Interviewer: The target is a CULT domain-containing protein from Filarioidea: MLVGGARSGSWSGSRAKGGDVVSSNILIDIQVYHRYMYLLWLMCYVVLTVPAGSMTLLCRNCGHSIVKGSALTNEKSAKAIRSYNMSILGRNQLVQVFENAVPEKFDVITASTAELELTGKSHIADTWWPNYEWTVCICPRCGFHLGWSFQSGNIQAKVHKSFVGLVLDYLISEGYVNVMTWVPQFGDG

The starting binder is a nanobody, numbered sequentially along its chain: QVQLQESGGGLVQAGGSLRLSCAASGNLSRFNATGWYRQAPGKEREFVASINPFRKTNYADSVKGRFTISRDNAKNTVYLQMNSLKPEDTAVYYCAVGNPGAMGGSSELAYWGQGTQVTVSS

Backbone model:
Amino acid sequence: MLVGGARSGSWSGSRAKGGDVVSSNILIDIQVYHRYMYLLWLMCYVVLTVPAGSMTLLCRNCGHSIVKGSALTNEKSAKAIRSYNMSILGRNQLVQVFENAVPEKFDVITASTAELELTGKSHIADTWWPNYEWTVCICPRCGFHLGWSFQSGNIQAKVHKSFVGLVLDYLISEGYVNVMTWVPQFGDG
Amino acid sequence: QVQLQESGGGLVQAGGSLRLSCAASGNLSRFNATGWYRQAPGKEREFVASINPFRKTNYADSVKGRFTISRDNAKNTVYLQMNSLKPEDTAVYYCAVGNPGAMGGSSELAYWGQGTQVTVSS
């Protein structure tokens, strides 16, 4: 079930080895250099060939998939204390900064839908998007706070609108994680 | 829900050091940030330092370079290392976590410890 871009669910591993020996110090140094360059090339190649529209942002705490790039939106708020644009998963995204009473500042991006679990009641008080109620959202796998679901406060109108706000610093891109977990072994048998 | 317990306060001479600890009874990784605040007699509570779950830190100007906040996620504990202490650092020190996602300015939306006294003698 999706609520302001959040839904309930669960989602809901591998290995490698290798190595070689060379008879001279110069050849060993050159071979080590080529191995690094090959690995760097593969890492760059994999990152460049992943379609941006299929990439997701993951929970930085546990790696659970949270939001696809295609779901990112730019919901403006006059309550943001500042804003800037940033390329996220190949998309030009509005990042808006808000501050709560702790104080803590949040760099927030928005999406139409995301894999989140809602927790607690909805609130209208102190909302960062006027006329929207907010509900805290957590990672459905590890429970880490990732953002909020926002729902229109004017439910009597026939127009319903909802979206999610996500804390940018609490997310990482899937492309970065996939490159870091895949390293071919140099096995010049 | 989370309960917070401060420890490590006490009496110390100016120029000395103390290390405060804030132990949490719940999973601290579920919260945005953990902060230290202090309140001297007759003064309002003021921000001292904060650290988020990914170790991004913030400090009040009055303590920069002297205090260091850190966290141990495995122990659900946040520390405040206080060096080069001055008499004006004398206060009750509180740790607090924000209620996950609280937007408002109410202290009822944050979890606070009971406080630990730090006294710096001249």

How does it sit?

Designer: The structures and outcomes here are a model's predictions, plausible but unconfirmed by measurement. In the binder's CDR3, Met103 nestles among the target's Trp128, Trp134, Trp148 and Phe150, flanked by backbone hydrogen bonds. In CDR2, Pro53 and Phe54 rest against target Phe144. CDR1 meets target Glu104 and His145, while framework Tyr37 hydrogen-bonds to the backbone of target Val102.

Interviewer: What does A33K do in CDR1?

Designer: It is predicted to be harmless, without helping. Lysine keeps alanine's contact with target Glu104 and adds a salt bridge, which may only repay the cost of taking both charges out of water. The starting design remains the parent.

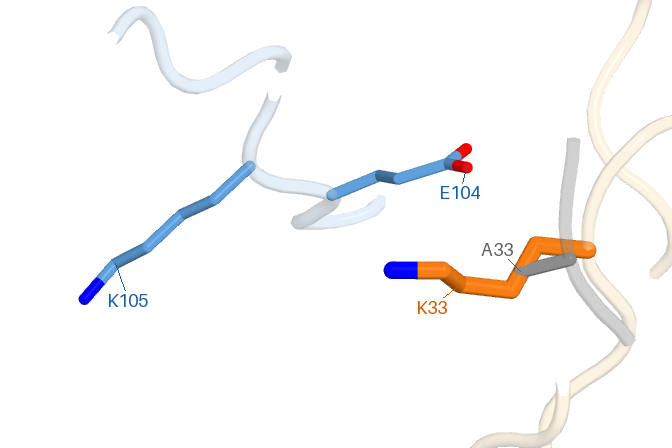
A33K is shown with target Glu104 and Lys105, with the old side chain gray, the new one orange and target residues blue. Throughout, dashed lines are the polar contacts of just the one model drawn; a bond that most other predictions lack is treated as absent in the text.

Interviewer: And G104L in CDR3?

Designer: Predicted affinity is about the same, so it is not kept. Glycine's backbone hydrogen bond to target Ala101 disappears, and leucine finds no lasting partner. The binder shifts and its Leu109 meets target Trp134, possibly compensating.

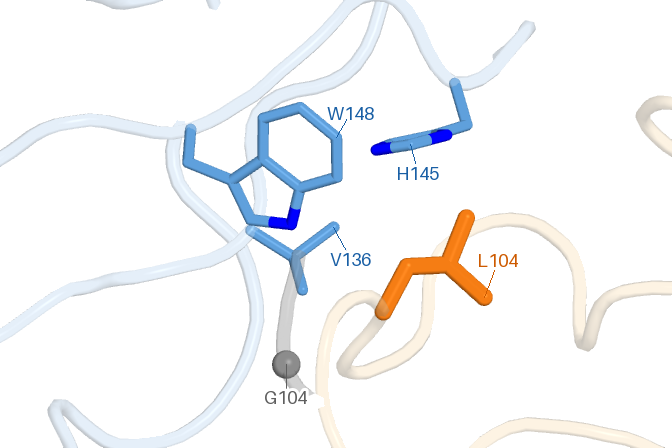
G104L is shown with target Val136, His145 and Trp148, with the old binder overlaid on the new pose.

Interviewer: What about P53R in CDR2?

Designer: The mutation is predicted to be harmless but no help, and the parent stays. Arginine lies against target Phe144 as proline does, although the pose moves. That contact apparently does not require proline's ring.

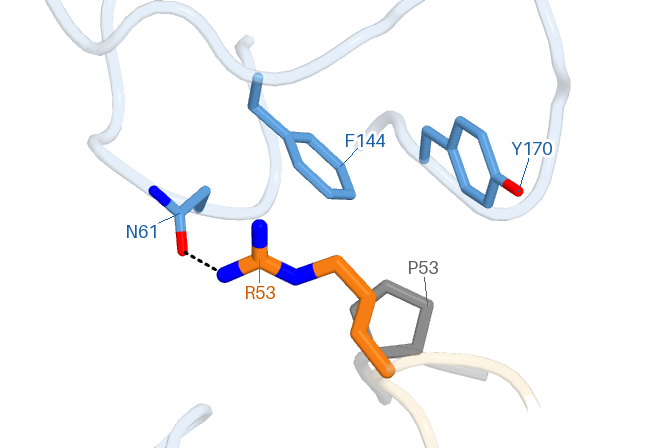
P53R is shown with target Asn61, Phe144 and Tyr170.

Interviewer: How does G105T in CDR3 fare?

Designer: Predicted affinity hardly changes. Glycine only grazes target Ala101 and Asp126, whereas threonine rests on the former and hydrogen-bonds through its backbone to the latter. These added contacts bring no clear benefit, and the parent is unchanged.

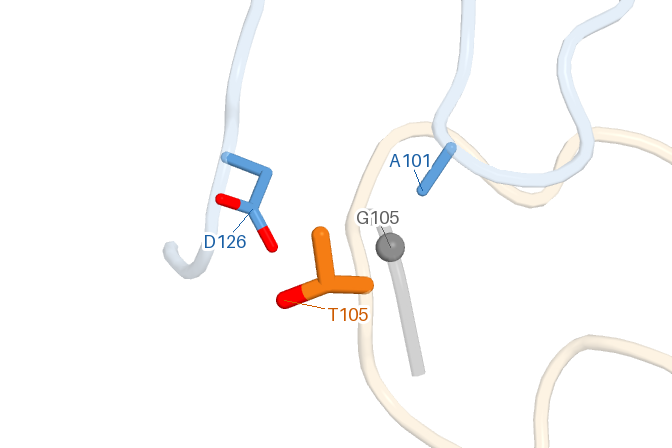
G105T is shown with target Ala101 and Asp126.

Interviewer: And N27I in CDR1?

Designer: It is predicted neither to strengthen nor to weaken binding, and is set aside. Neither residue consistently reaches the target, which probably explains the indifference.

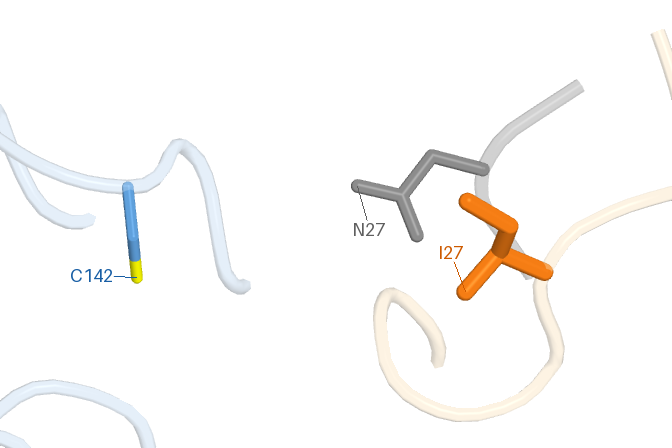
N27I is shown with target Cys142.

Interviewer: What happens with F54E in CDR2?

Designer: Predicted affinity decreases, so phenylalanine stays. Its ring touches target Arg60, Phe144 and Tyr170. The mutant cannot be placed reliably, so any explanation is tentative, but glutamate may cover those aromatic rings poorly and be repelled by target Asp169.

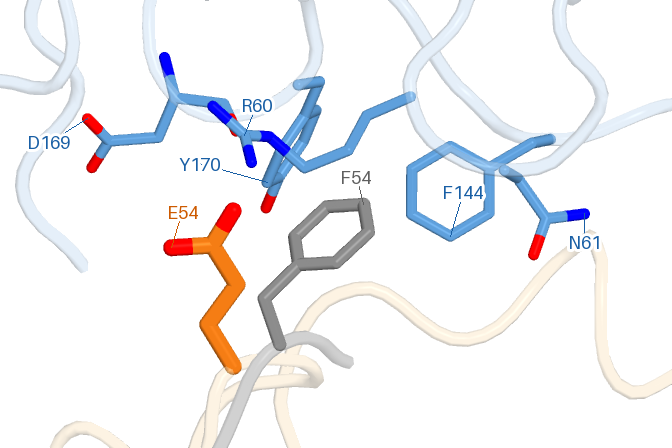
F54E is shown with target Arg60, Asn61, Phe144, Asp169 and Tyr170.

Interviewer: What about G105L in CDR3?

Designer: It is predicted to strengthen binding greatly, and this mutant becomes the parent. Leucine settles against target Ala101, which glycine only brushes, and the pose shifts. Binder Phe47 meets target Val102, binder Asn52 hydrogen-bonds to target Glu104, and binder Met103 gains a backbone hydrogen bond with target Ala101. Binder Ala33 and Phe54 leave target Glu104 and Arg60, respectively. Since threonine also reaches target Ala101, the benefit may come from the repositioning that accompanies the larger, nonpolar leucine.

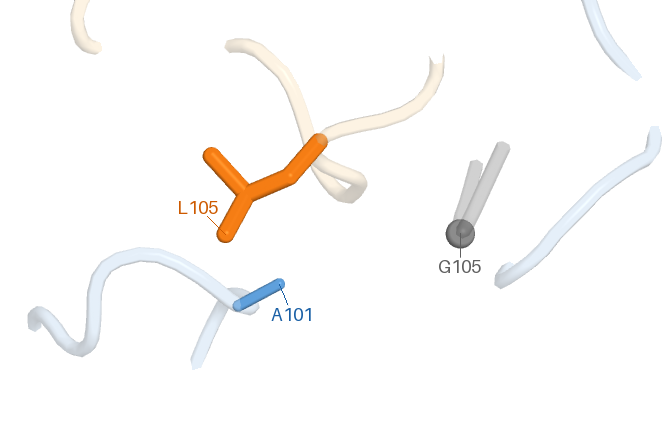
G105L is shown with target Ala101, with the old binder overlaid on the new pose.

Interviewer: How does F31S in CDR1 compare with that parent?

Designer: Predicted affinity decreases sharply, and the mutation is dropped. Phenylalanine lies against target Gly143 and Phe144. Serine touches target Phe144 and His145, but probably cannot replace a broad ring's surface. Binder Asn52 also loses its hydrogen bond to target Glu104.

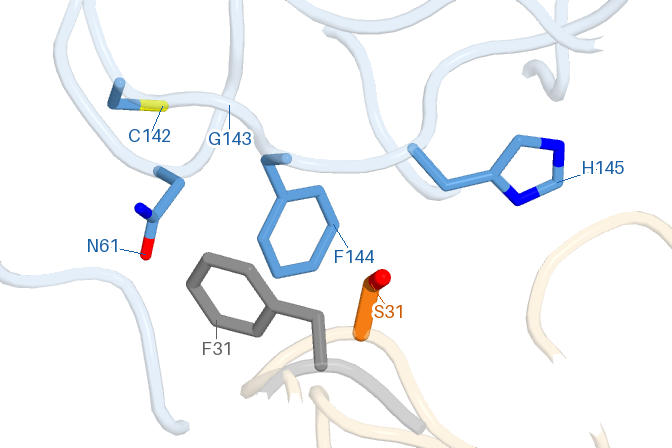
F31S is shown with target Asn61, Cys142, Gly143, Phe144 and His145.

Interviewer: And F31L at the same position?

Designer: This is also predicted to be very harmful, so Phe31 stays. Leucine holds neither of the ring's contacts. Together, the two mutants suggest that this spot needs a flat aromatic shape, and that being hydrophobic is not enough.

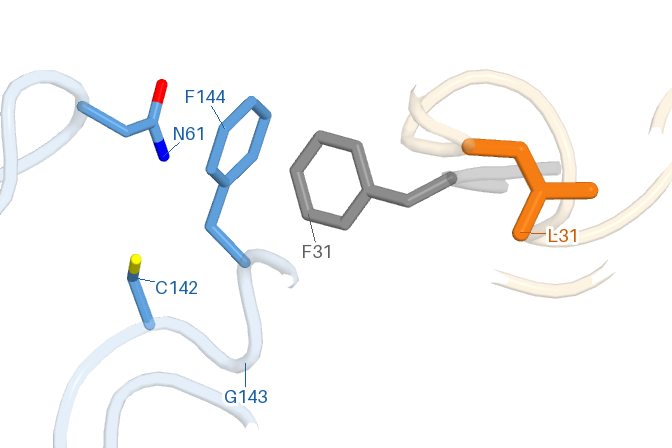
F31L is shown with target Asn61, Cys142, Gly143 and Phe144.

Interviewer: What does P100D do in CDR3?

Designer: It is predicted to weaken binding greatly and is not kept. Proline sits against target His145, while aspartate only skims that residue and target Trp148. Lost packing, a looser loop and a poorly paired charge could all contribute.

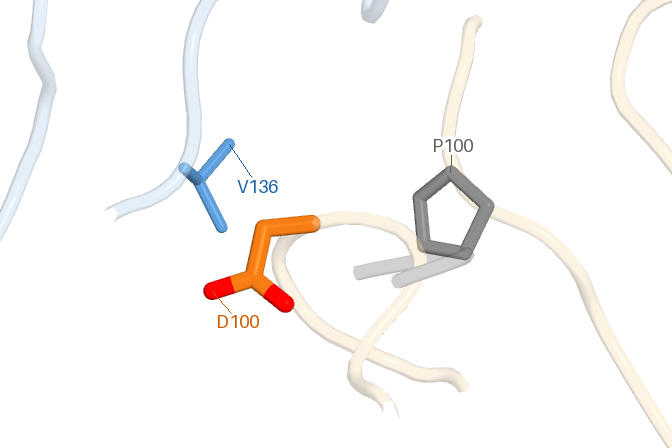
P100D is shown with target Val136, with the old binder overlaid on the new pose.

Interviewer: And A102P, in the same loop?

Designer: The mutation is predicted to be harmful, so the parent stands. Alanine's backbone hydrogen-bonds to target Asn100. Proline, which has no backbone amide hydrogen, instead contacts target Asp126, Trp128 and Trp134. The pose shifts, binder Phe31 leaves target Gly143 and Phe144, and binder Tyr37 loses its bond to target Val102. Those losses seem to outweigh the new packing.

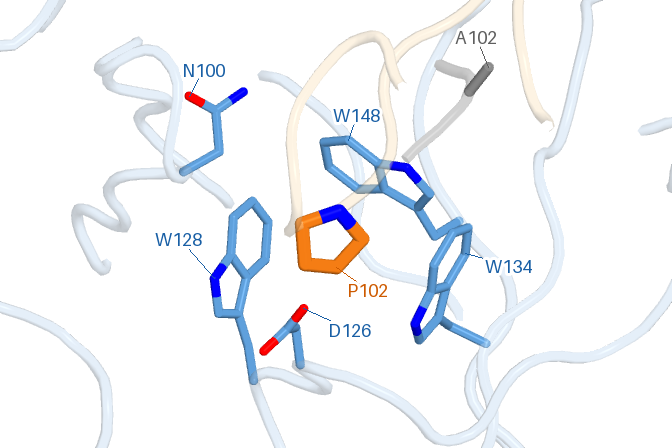
A102P is shown with target Asn100, Asp126, Trp128, Trp134 and Trp148, with the old binder overlaid on the new pose.

Interviewer: How does F54R in CDR2 fare?

Designer: Predicted affinity increases greatly, and F54R joins G105L in the parent. Arginine preserves phenylalanine's contacts with target Phe144 and Tyr170 and adds a hydrogen bond to the backbone of target His145. Its long chain and flat, positive tip probably suit aromatic neighbors while donating that bond. Glutamate, tried on the earlier parent, is shorter, negative and lacks such a donor.

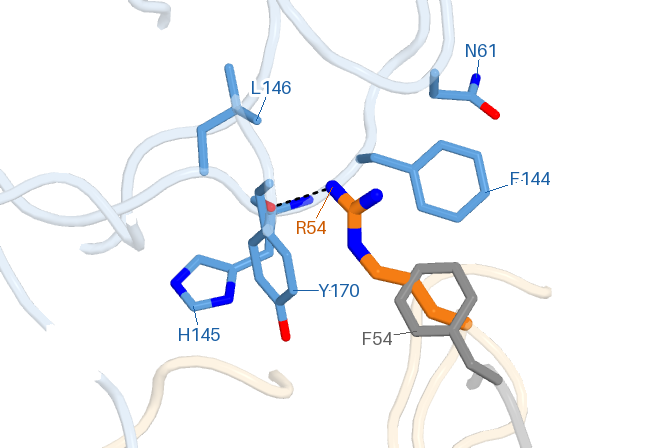
F54R is shown with target Asn61, Phe144, His145, Leu146 and Tyr170.

Interviewer: What about S50K, also in CDR2?

Designer: It is predicted to weaken binding, so serine stays. Serine scarcely reaches target Val102 and Pro103, while lysine hydrogen-bonds to the latter's backbone. However, binder Phe47 loses target Val102, and binder Pro53 and Arg54 lose target Phe144. Accommodating the longer side chain may disturb the surrounding fit.

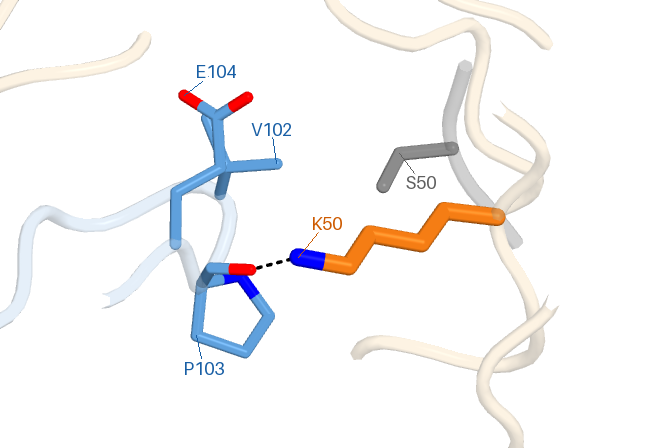
S50K is shown with target Val102, Pro103 and Glu104.

Interviewer: What happens with G101A in CDR3?

Designer: A large decrease in predicted affinity rules it out. Alanine keeps glycine's backbone hydrogen bond to target Trp148 and adds contacts with target Val136 and His145. Yet binder Phe31 and Pro53 both come away from target Phe144, suggesting that even a methyl group here wedges the other loops off the surface.

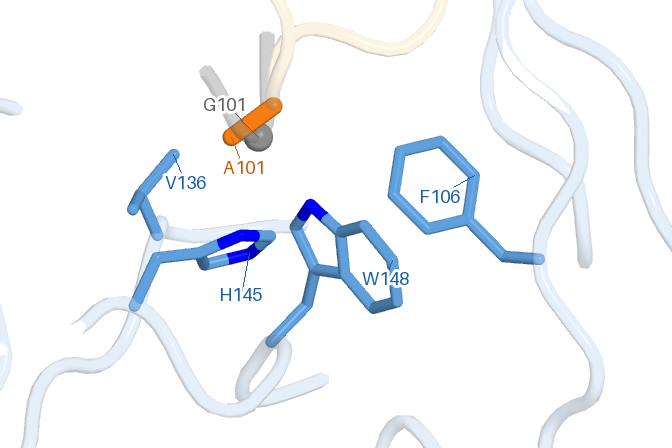
G101A is shown with target Phe106, Val136, His145 and Trp148.

Interviewer: And N99T in CDR3?

Designer: It is predicted to be very harmful and is not kept. Asparagine rests against target Val136, whereas threonine makes no persistent contact. Binder Pro53 also loses target Phe144, and binder Arg54 its bond to target His145. Branching close to the backbone may alter how the loops sit.

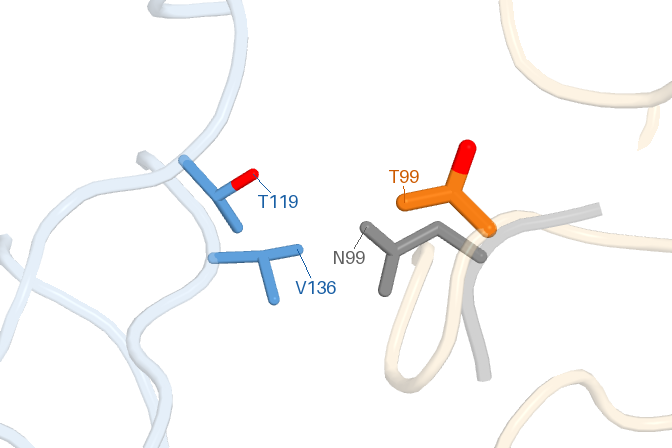
N99T is shown with target Thr119 and Val136.

Interviewer: Which design comes out best overall?

Designer: The one carrying G105L and F54R. Its predicted affinity is far above the starting design's, and its interface is modelled with confidence. Its sequence is: QVQLQESGGGLVQAGGSLRLSCAASGNLSRFNATGWYRQAPGKEREFVASINPRRKTNYADSVKGRFTISRDNAKNTVYLQMNSLKPEDTAVYYCAVGNPGAMGLSSELAYWGQGTQVTVSS

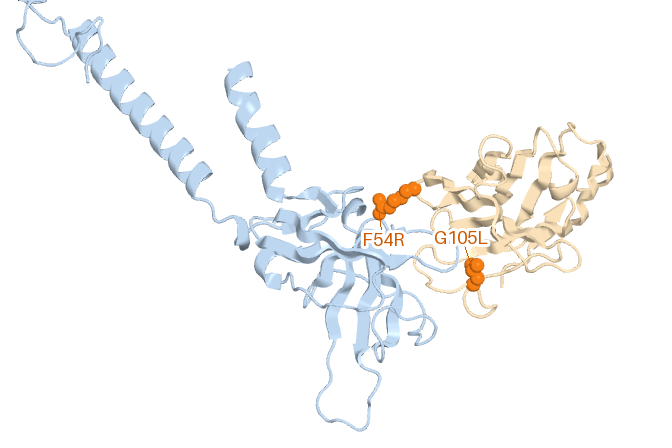
The whole final complex is shown with the target pale blue, the binder pale orange and the side chains changed by G105L and F54R as orange spheres.

Interviewer: What does this target want from a binder?

Designer: The predictions favor covering three patches together. Around target Phe144, they favor an aromatic ring at binder position 31 and arginine at 54, which both packs and donates a hydrogen bond. At target Ala101 and Val102, they favor nonpolar leucine at binder position 105, alongside framework Tyr37 and Phe47. The target's tryptophan cluster holds binder Met103, although no mutant tests that residue. Leading into it, the binder does best keeping Asn99, rigid Pro100, tiny Gly101 and Ala102 with its backbone free to hydrogen-bond.

On the binder, the predictions argue against acidic residues at 54 and 100, serine or leucine at 31, threonine at 99, proline at 102, and added bulk at 50 or 101. A new contact alone is a poor guide, especially when it comes at the expense of packing around target Phe144.